Biochemist: The target is D-ribose pyranase from Sphingobacterium, possibly just one domain of it, and the binder is a 63-residue minibinder.

Target sequence: MKKRISYLLLVFSVLFISCQPNKTPVPDGQKSTSWKKQLQTELPQLGHRNWLLVVDKAFPLLADENIQIIETNEQLVDVLNEVKNQVGEQAHVKPILYKDLELDYLNEELVPGIEKFKKDLYRIYPKESYSVISHNEIFSKMDAASKLFKVLVLKTNAVMPYSSVFMELDCKYWNVDKEILLRDKIKKGDSGN

Starting binder: GMSFEEAEEIFIDMVEEAIEEFGLQYEKNMKAANKVFDYYKRIIREGEDMSIEEAFEIWLRLI

This is the structural model for those sequences.
């Protein structure tokens, strides 16, 4: 069982890395400020279980109709900073951040400029705020999530591998502790004060 | 009846299958699941009734 799961995840990774045909791209010519307005309009409509991805230039376009691609034509760090500001203004969602495990293993020999990129990235959200996840697991999560829930993808000009940031939106005003308290009240017939 | 160890194994298997199905982050959602299972154990110890399926549904409402 363990080997079969690992093999399936590896196969997924290879399939997603290949240059596959993309679904119809967003029309080119969007101004740099138009994607910010689009995000501002759409973000209030997103809820928990929705995803917001800030991805490198070569990130594959997935064919699922629940996946929406926005071409930003901006650097990843600048896009992420705008995302942080807009998400931070929401009353209903908070970010859960993921990054590729592989990013931590890249160095200047493999990817010139990667150390400055990591430094700038971690100024926006501290390194410890990210969950580290394998590339295969991220794509498996995206495939499963997109079957039922909207995924918004902000495509950037970053030409660095494994540089994407994956944001799961989580409920800002409800959690497991509150759910347990509610269920306990219901079970005990206590409608409260 | 079923021991808490047996119930936990069944509950965690259900949670792990759902984590995979919905593409959820493992550590965060498993931490929440463990809290729900602690609640299940408390309810049973108090002499109240709760099934493993009921506990799973509580967790599922959060996800």
């Amino acid at each position: 069982m363990k080997k079969r799961i690992s093999y399936l995840l590896l196969v997924f990774s290879v399939l997603f890395i290949s240059c596959q045909p993309n679904k119809t791209p967003v029309p080119d010519g969007q101004k740099s400020t138009s994607w910010k307005k689009q995000l501002q309009t759409e973000l209030p409509q997103l809820g928990h279980r929705n995803w917001l991805l800030v991805v490198d230039k070569a990130f594959p376009l997935l064919a699922d109709e629940n996946i929406q691609i926005i071409e930003t034509n901006e650097q990843l760090v600048d896009v992420l900073n705008e995302v942080k500001n807009q998400v931070g203004e929401q009353a209903h969602v908070k970010p859960i951040l993921y990054k590729d495990l592989e990013l931590d293993y890249l160095n200047e020999e493999l990817v010139p400029g990667i150390e400055k990129f990591k430094k700038d990235l971690y100024r926006i959200y501290p390194k410890e705020s990210y969950s580290v996840i394998s590339h295969n697991e991220i794509f498996s999560k995206m495939d499963a999530a997109s079957k039922l829930f909207k995924v918004l993808v902000l495509k950037t000009n970053a030409v660095m591998p494994y540089s994407s940031v994956f944001m799961e939106l989580d409920c800002k005003y409800w959690n497991v502790d509150k759910e347990i308290l509610l269920r306990d009240k219901i079970k005990k017939g206590d409608s409260g004060n | 009846g079923m021991s808490f160890e047996e119930a936990e194994e069944i509950f965690i298997d259900m949670v792990e299958e759902a984590i995979e199905e919905f593409g959820l982050q493992y550590e965060k959602n498993m931490k929440a699941a463990n809290k729900v299972f602690d609640y299940y154990k408390r309810i049973i110890r108090e002499g109240e009734d709760m099934s493993i399926e009921e506990a799973f549904e509580i967790w599922l409402r959060l996800i």

Where does the binder sit?

Structural biologist: Its three helices and their loops face a site that includes the target's helical stretch from V176 to K188, another from K141 to L148, and strand residues such as R49, Y98 and D170. Every structure and effect on binding here is computed, not measured. Each design is compared with the best so far, which we call the reference.

Biochemist: Is the starting binder improved by E21S?

Structural biologist: It appears not; predicted binding hardly changes. In helix 1, the glutamate only grazes the target's A144, and serine only grazes its L148. The starting binder remains the reference.

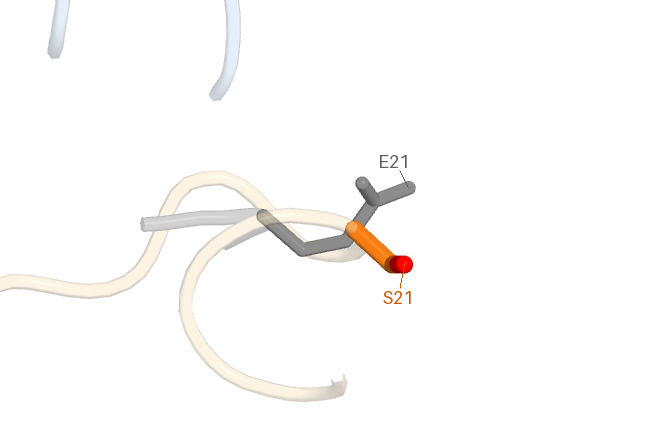
E21S with the old side chain gray and the new one orange; target residues, blue in these close-ups, are too distant to be drawn here. In every panel, a dashed line is a polar contact in that particular model; the text goes by what most predictions agree on, which may be fewer bonds.

Biochemist: Does the Q25N design bind more tightly than the reference?

Structural biologist: Yes, it is predicted to. This loop glutamine rests against the target's Y98, and asparagine keeps that packing while adding a hydrogen bond to it. The shorter side chain probably positions its amide better. Q25N is carried forward.

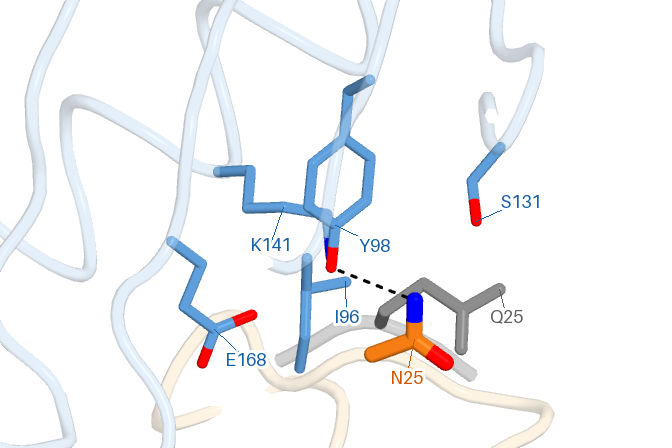
Q25N among target residues I96, Y98, S131, K141 and E168.

Biochemist: Does R42Y retain, exceed or fall short of the reference's binding?

Structural biologist: It retains it, in the prediction. The helix 2 arginine forms a salt bridge with the target's D184, while tyrosine finds no lasting partner. That bridge seems dispensable, but with nothing gained, R42 stays.

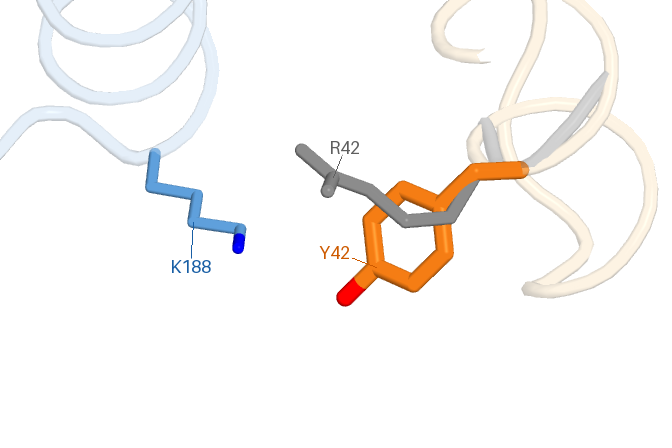
R42Y and target K188, with the old binder laid onto the new pose.

Biochemist: Would you expect E48L to loosen the binder's hold?

Structural biologist: No, I would expect it to tighten it. The loop glutamate merely brushes the target's K187, whereas leucine lies against its K188, plausibly using the lysine's hydrocarbon stem as a nonpolar surface. Elsewhere, binder Y39 gains packing with target R183, and binder E46 nears the like-charged target D184. The binder also loses R42's salt bridge and I43's contact with target K187. This design becomes the reference.

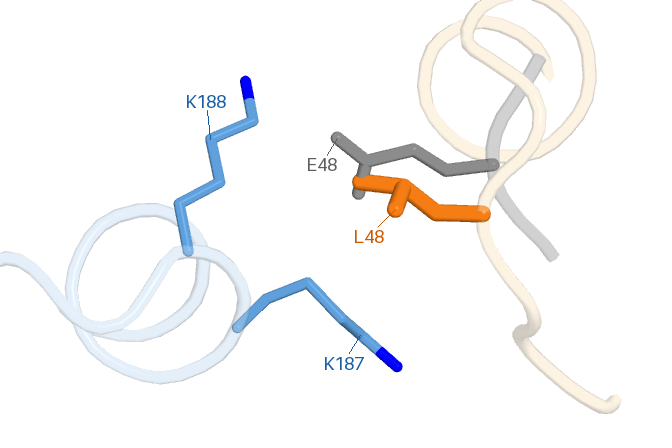
E48L beside target K187 and K188.

Biochemist: Does F22V hurt binding?

Structural biologist: No, computed binding is essentially unchanged. The helix 1 phenylalanine leans on the target's L148, while the smaller valine only skims its R49 and A144. Binder K35 gains packing against target D177. The ring appears nonessential, though the reference keeps it.

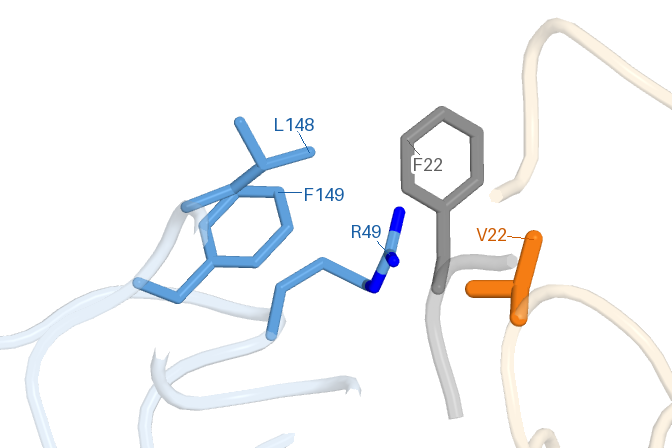
F22V with target R49, L148 and F149.

Biochemist: Does L48K weaken or strengthen the grip?

Structural biologist: It greatly weakens the predicted grip. Leucine's packing against target K188 disappears, and lysine makes no stable contact. Binder E46 also loses its salt bridge to that residue, and binder Y39 its packing with target R183. A positive charge is probably unwelcome beside the target's two lysines. L48 stays.

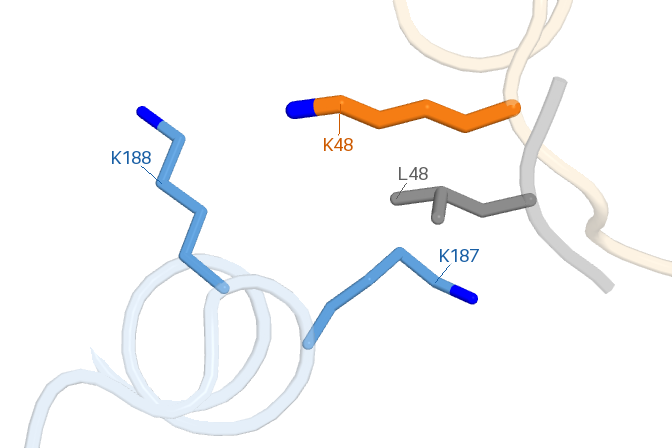
L48K beside target K187 and K188.

Biochemist: Is the binder improved by N29D?

Structural biologist: It appears so, from the prediction. The helix 2 asparagine has no regular partner, but the similarly sized, negative aspartate forms a salt bridge with the target's R49. The neighbouring loop adjusts too: binder N25 adds hydrogen bonds to target K141 and E168, and binder L24 trades its backbone bond to target K141 for packing against target F149. Binder L62 loses contact with target N175. N29D joins Q25N and E48L in the reference.

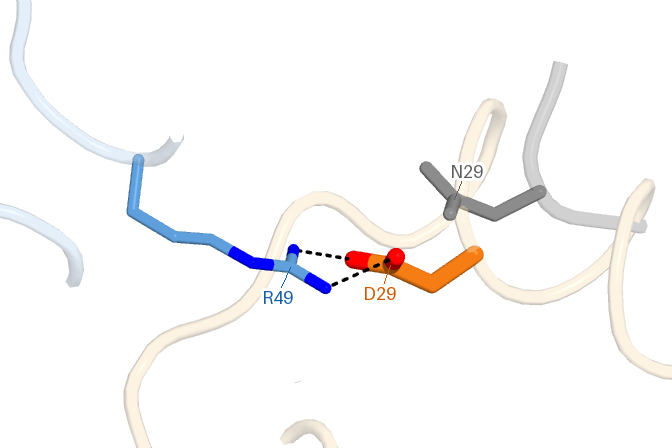
N29D with target R49.

Biochemist: Does the M50L design bind more tightly than the reference?

Structural biologist: No, about as tightly, as modelled. The loop methionine lies against target K187, which leucine scarcely reaches. Binder E54 loses a salt bridge to that lysine, while binder V36 gains packing with target I180, perhaps in compensation. M50 stays.

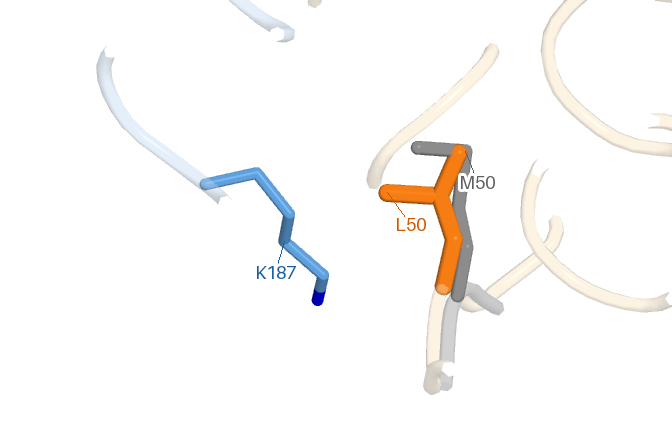
M50L with target K187.

Biochemist: Does V36I match, exceed or fall short of the reference?

Structural biologist: It matches it in predicted binding. Isoleucine's extra carbon turns glancing contacts from helix 2 into packing against the target's V176 and I180. However, binder I43, which is back against target K187 in the reference, loses that contact. The substitution is not kept.

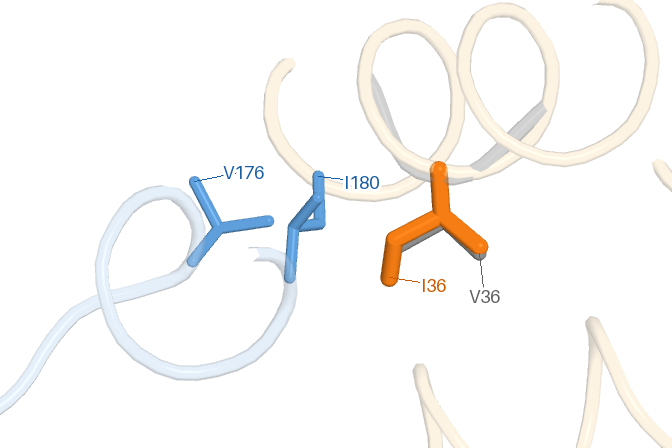
V36I with target V176 and I180, the old binder laid onto the new pose.

Biochemist: Would you expect A32V to loosen the hold?

Structural biologist: Yes, the modelled hold loosens. Both residues sit against the target's V176 from helix 2, but with valine, binder I63 loses a backbone hydrogen bond to target R49, and binder I43 leaves target K187. The branched side chain may push a close-fitting helix out of place. A32 stays.

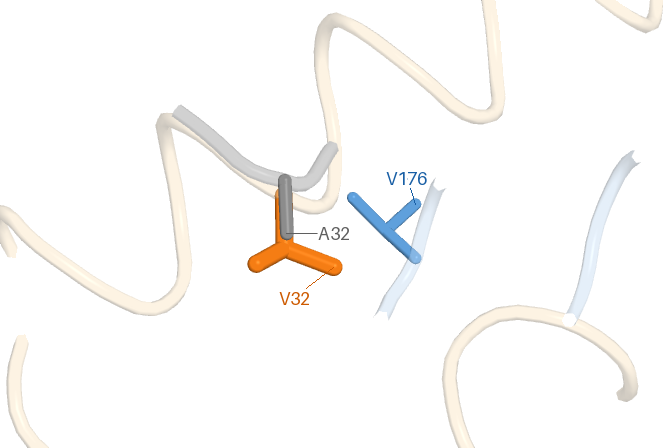
A32V with target V176.

Biochemist: Does R42H hurt binding?

Structural biologist: No, predicted binding is much the same. In this reference the arginine only brushes the target's I180 and D184, and histidine makes no persistent contact. As with tyrosine, little seems at stake here, and the reference stands.

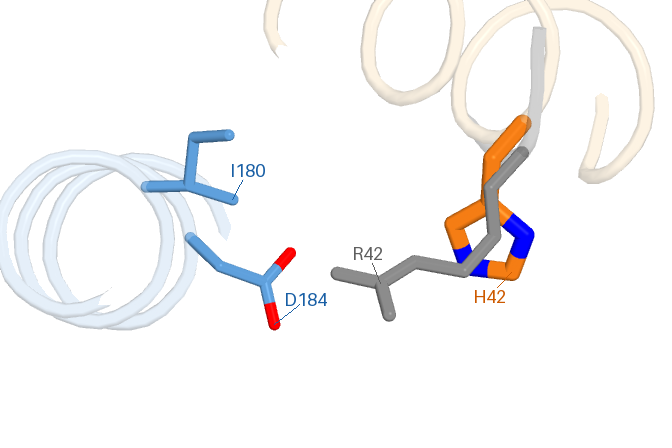
R42H with target I180 and D184.

Biochemist: Does D29I weaken or strengthen the grip?

Structural biologist: It is predicted to weaken it severely. Isoleucine cannot replace aspartate's salt bridge to target R49, and the binder can no longer be placed reliably, so there are no new contacts to interpret. Asparagine also lacks the bridge yet allows docking, which suggests that the branched, nonpolar side chain adds a penalty of its own. D29 stays.

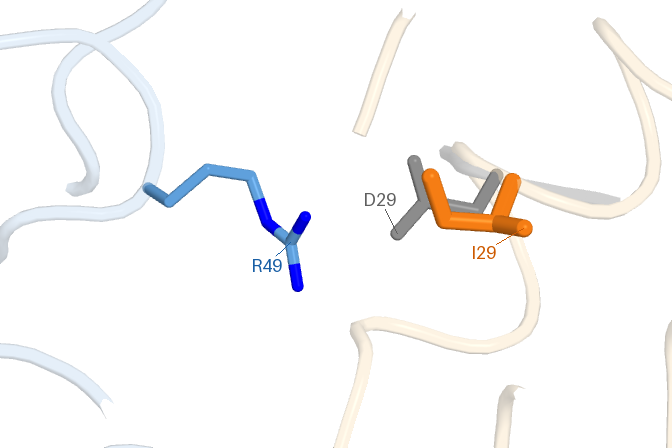
D29I with target R49.

Biochemist: Is the binder improved by G23A?

Structural biologist: It appears not; computed binding worsens sharply. The loop glycine lightly touches the target's A144, A145 and F149, and the alanine design has no trustworthy docked position. Those faint contacts don't explain so large a loss. The turn may need backbone angles that favor glycine, or lack room for a methyl group. G23 stays.

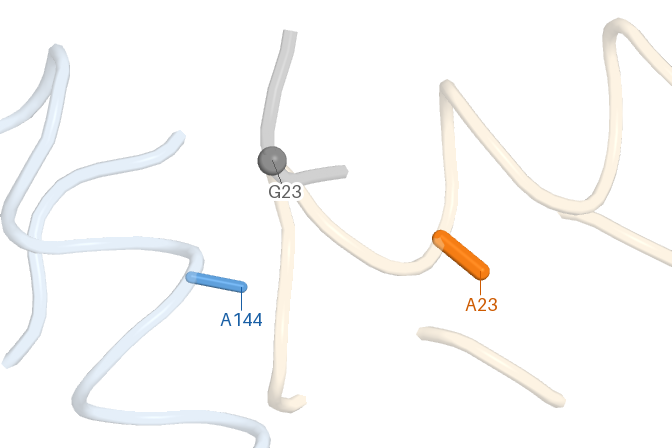
G23A with target A144, the variant laid onto the earlier design's pose.

Biochemist: Does the N25P design bind more tightly than the reference?

Structural biologist: No, less tightly, by prediction. Proline rests against the target's W51 and E168 but cannot reproduce asparagine's hydrogen bonds to its Y98, K141 and E168. Binder L24 also comes away from target F149. Packing seems a poor exchange for that polar network, so N25 stays.

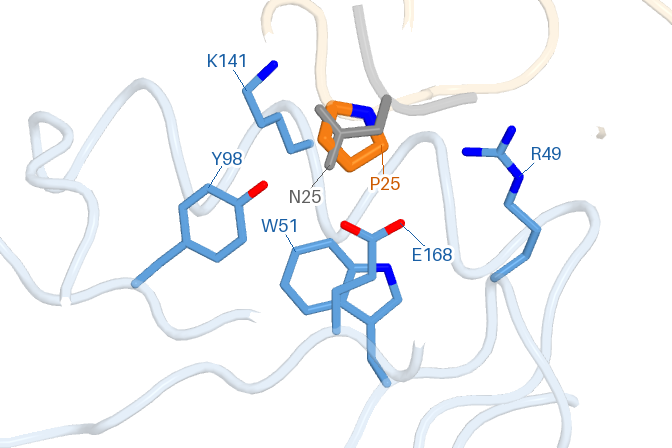
N25P among target R49, W51, Y98, K141 and E168.

Biochemist: Does M50Y retain, exceed or fall short of the reference's binding?

Structural biologist: It is expected to retain it. Tyrosine lies against target K187 as methionine does, although binder I43 and E54 lose their contacts with that lysine. Together with the leucine result, this suggests a tolerant position. The reference is unchanged.

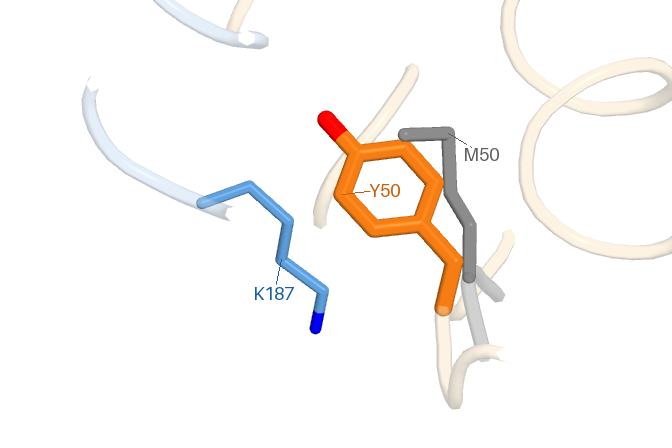
M50Y with target K187.

Biochemist: Would you expect E27F to loosen the hold?

Structural biologist: Yes, the predicted hold is far looser. The helix 2 glutamate just reaches target K141, whereas phenylalanine grazes target E137, and binder N25 loses its hydrogen bond to that lysine. The negative charge may help position the lysine, though the contacts alone hardly account for the size of the loss. E27 stays.

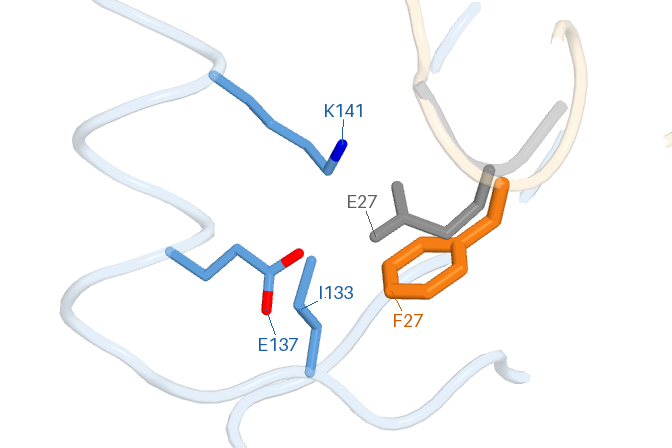
E27F with target I133, E137 and K141.

Biochemist: Does K28M hurt binding?

Structural biologist: Yes, it hurts modelled binding. The helix 2 lysine forms salt bridges with the target's E168 and D170, despite lying near its positive R49. Methionine instead settles against target I96, and binder N25 loses its bond to target K141. The bridges apparently outweigh any repulsion, so K28 stays.

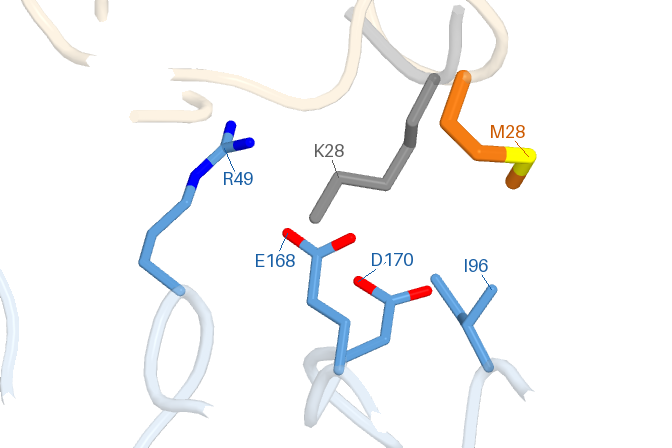
K28M among target R49, I96, E168 and D170.

Biochemist: Does N25K weaken or strengthen the grip?

Structural biologist: It weakens the computed grip drastically. Asparagine's hydrogen bonds give way to a faint touch on target K141, and binder I43 loses its packing with target K187. Lysine is probably too long here, and may be repelled by the target's K141. N25 stays.

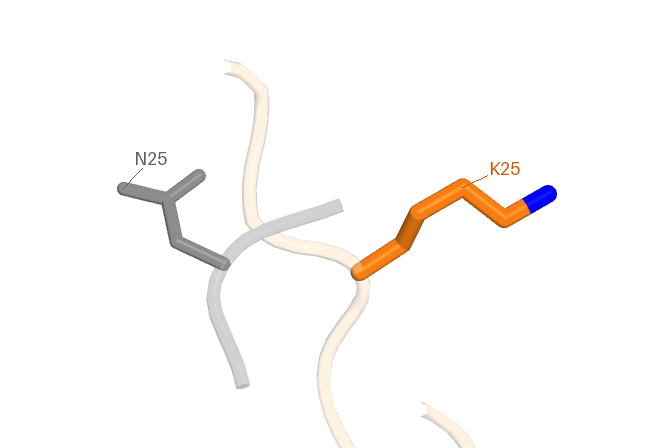
N25K with the old binder laid onto the new pose and no target residue near enough to be drawn.

Biochemist: Which design is best overall?

Structural biologist: The one combining Q25N, N29D and E48L. Its predicted binding is far better than the starting binder's, and its interface is modelled with confidence.

Final binder: GMSFEEAEEIFIDMVEEAIEEFGLNYEKDMKAANKVFDYYKRIIREGLDMSIEEAFEIWLRLI

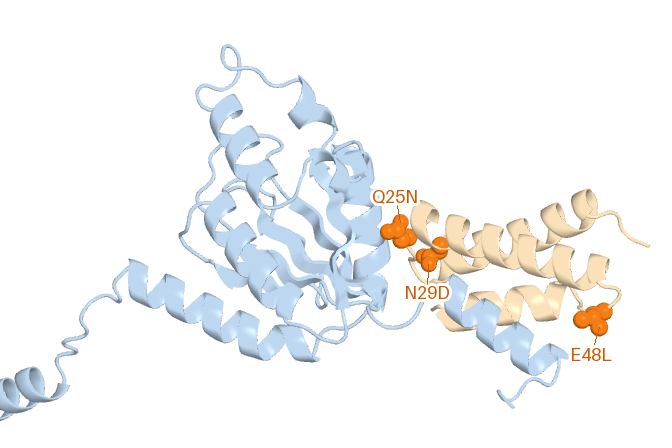
The whole final complex, with the target pale blue, the binder pale orange and the side chains that differ from the start as orange spheres.

Biochemist: So what does this target want from a binder?

Structural biologist: The predictions favor a precise polar patch around the start of the binder's helix 2. That means a short amide at 25 for the target's Y98, K141 and E168, lysine at 28 for its E168 and D170, and aspartate at 29 for its R49. They also favor keeping glycine at 23, glutamate at 27 and a small residue at 32, with leucine at 48 against the target's K188. Binder K35, Y39 and helix 3 contact the target's helical stretch from V176 onward, though no substitution tests them.

Binder positions 21, 22, 36, 42 and 50 accept the substitutions tried without predicted gain. The changes to avoid, by these predictions, are lysine at 25 or 48, proline at 25, added bulk at 23 or 32, and nonpolar replacements for the charges at 27, 28 and 29.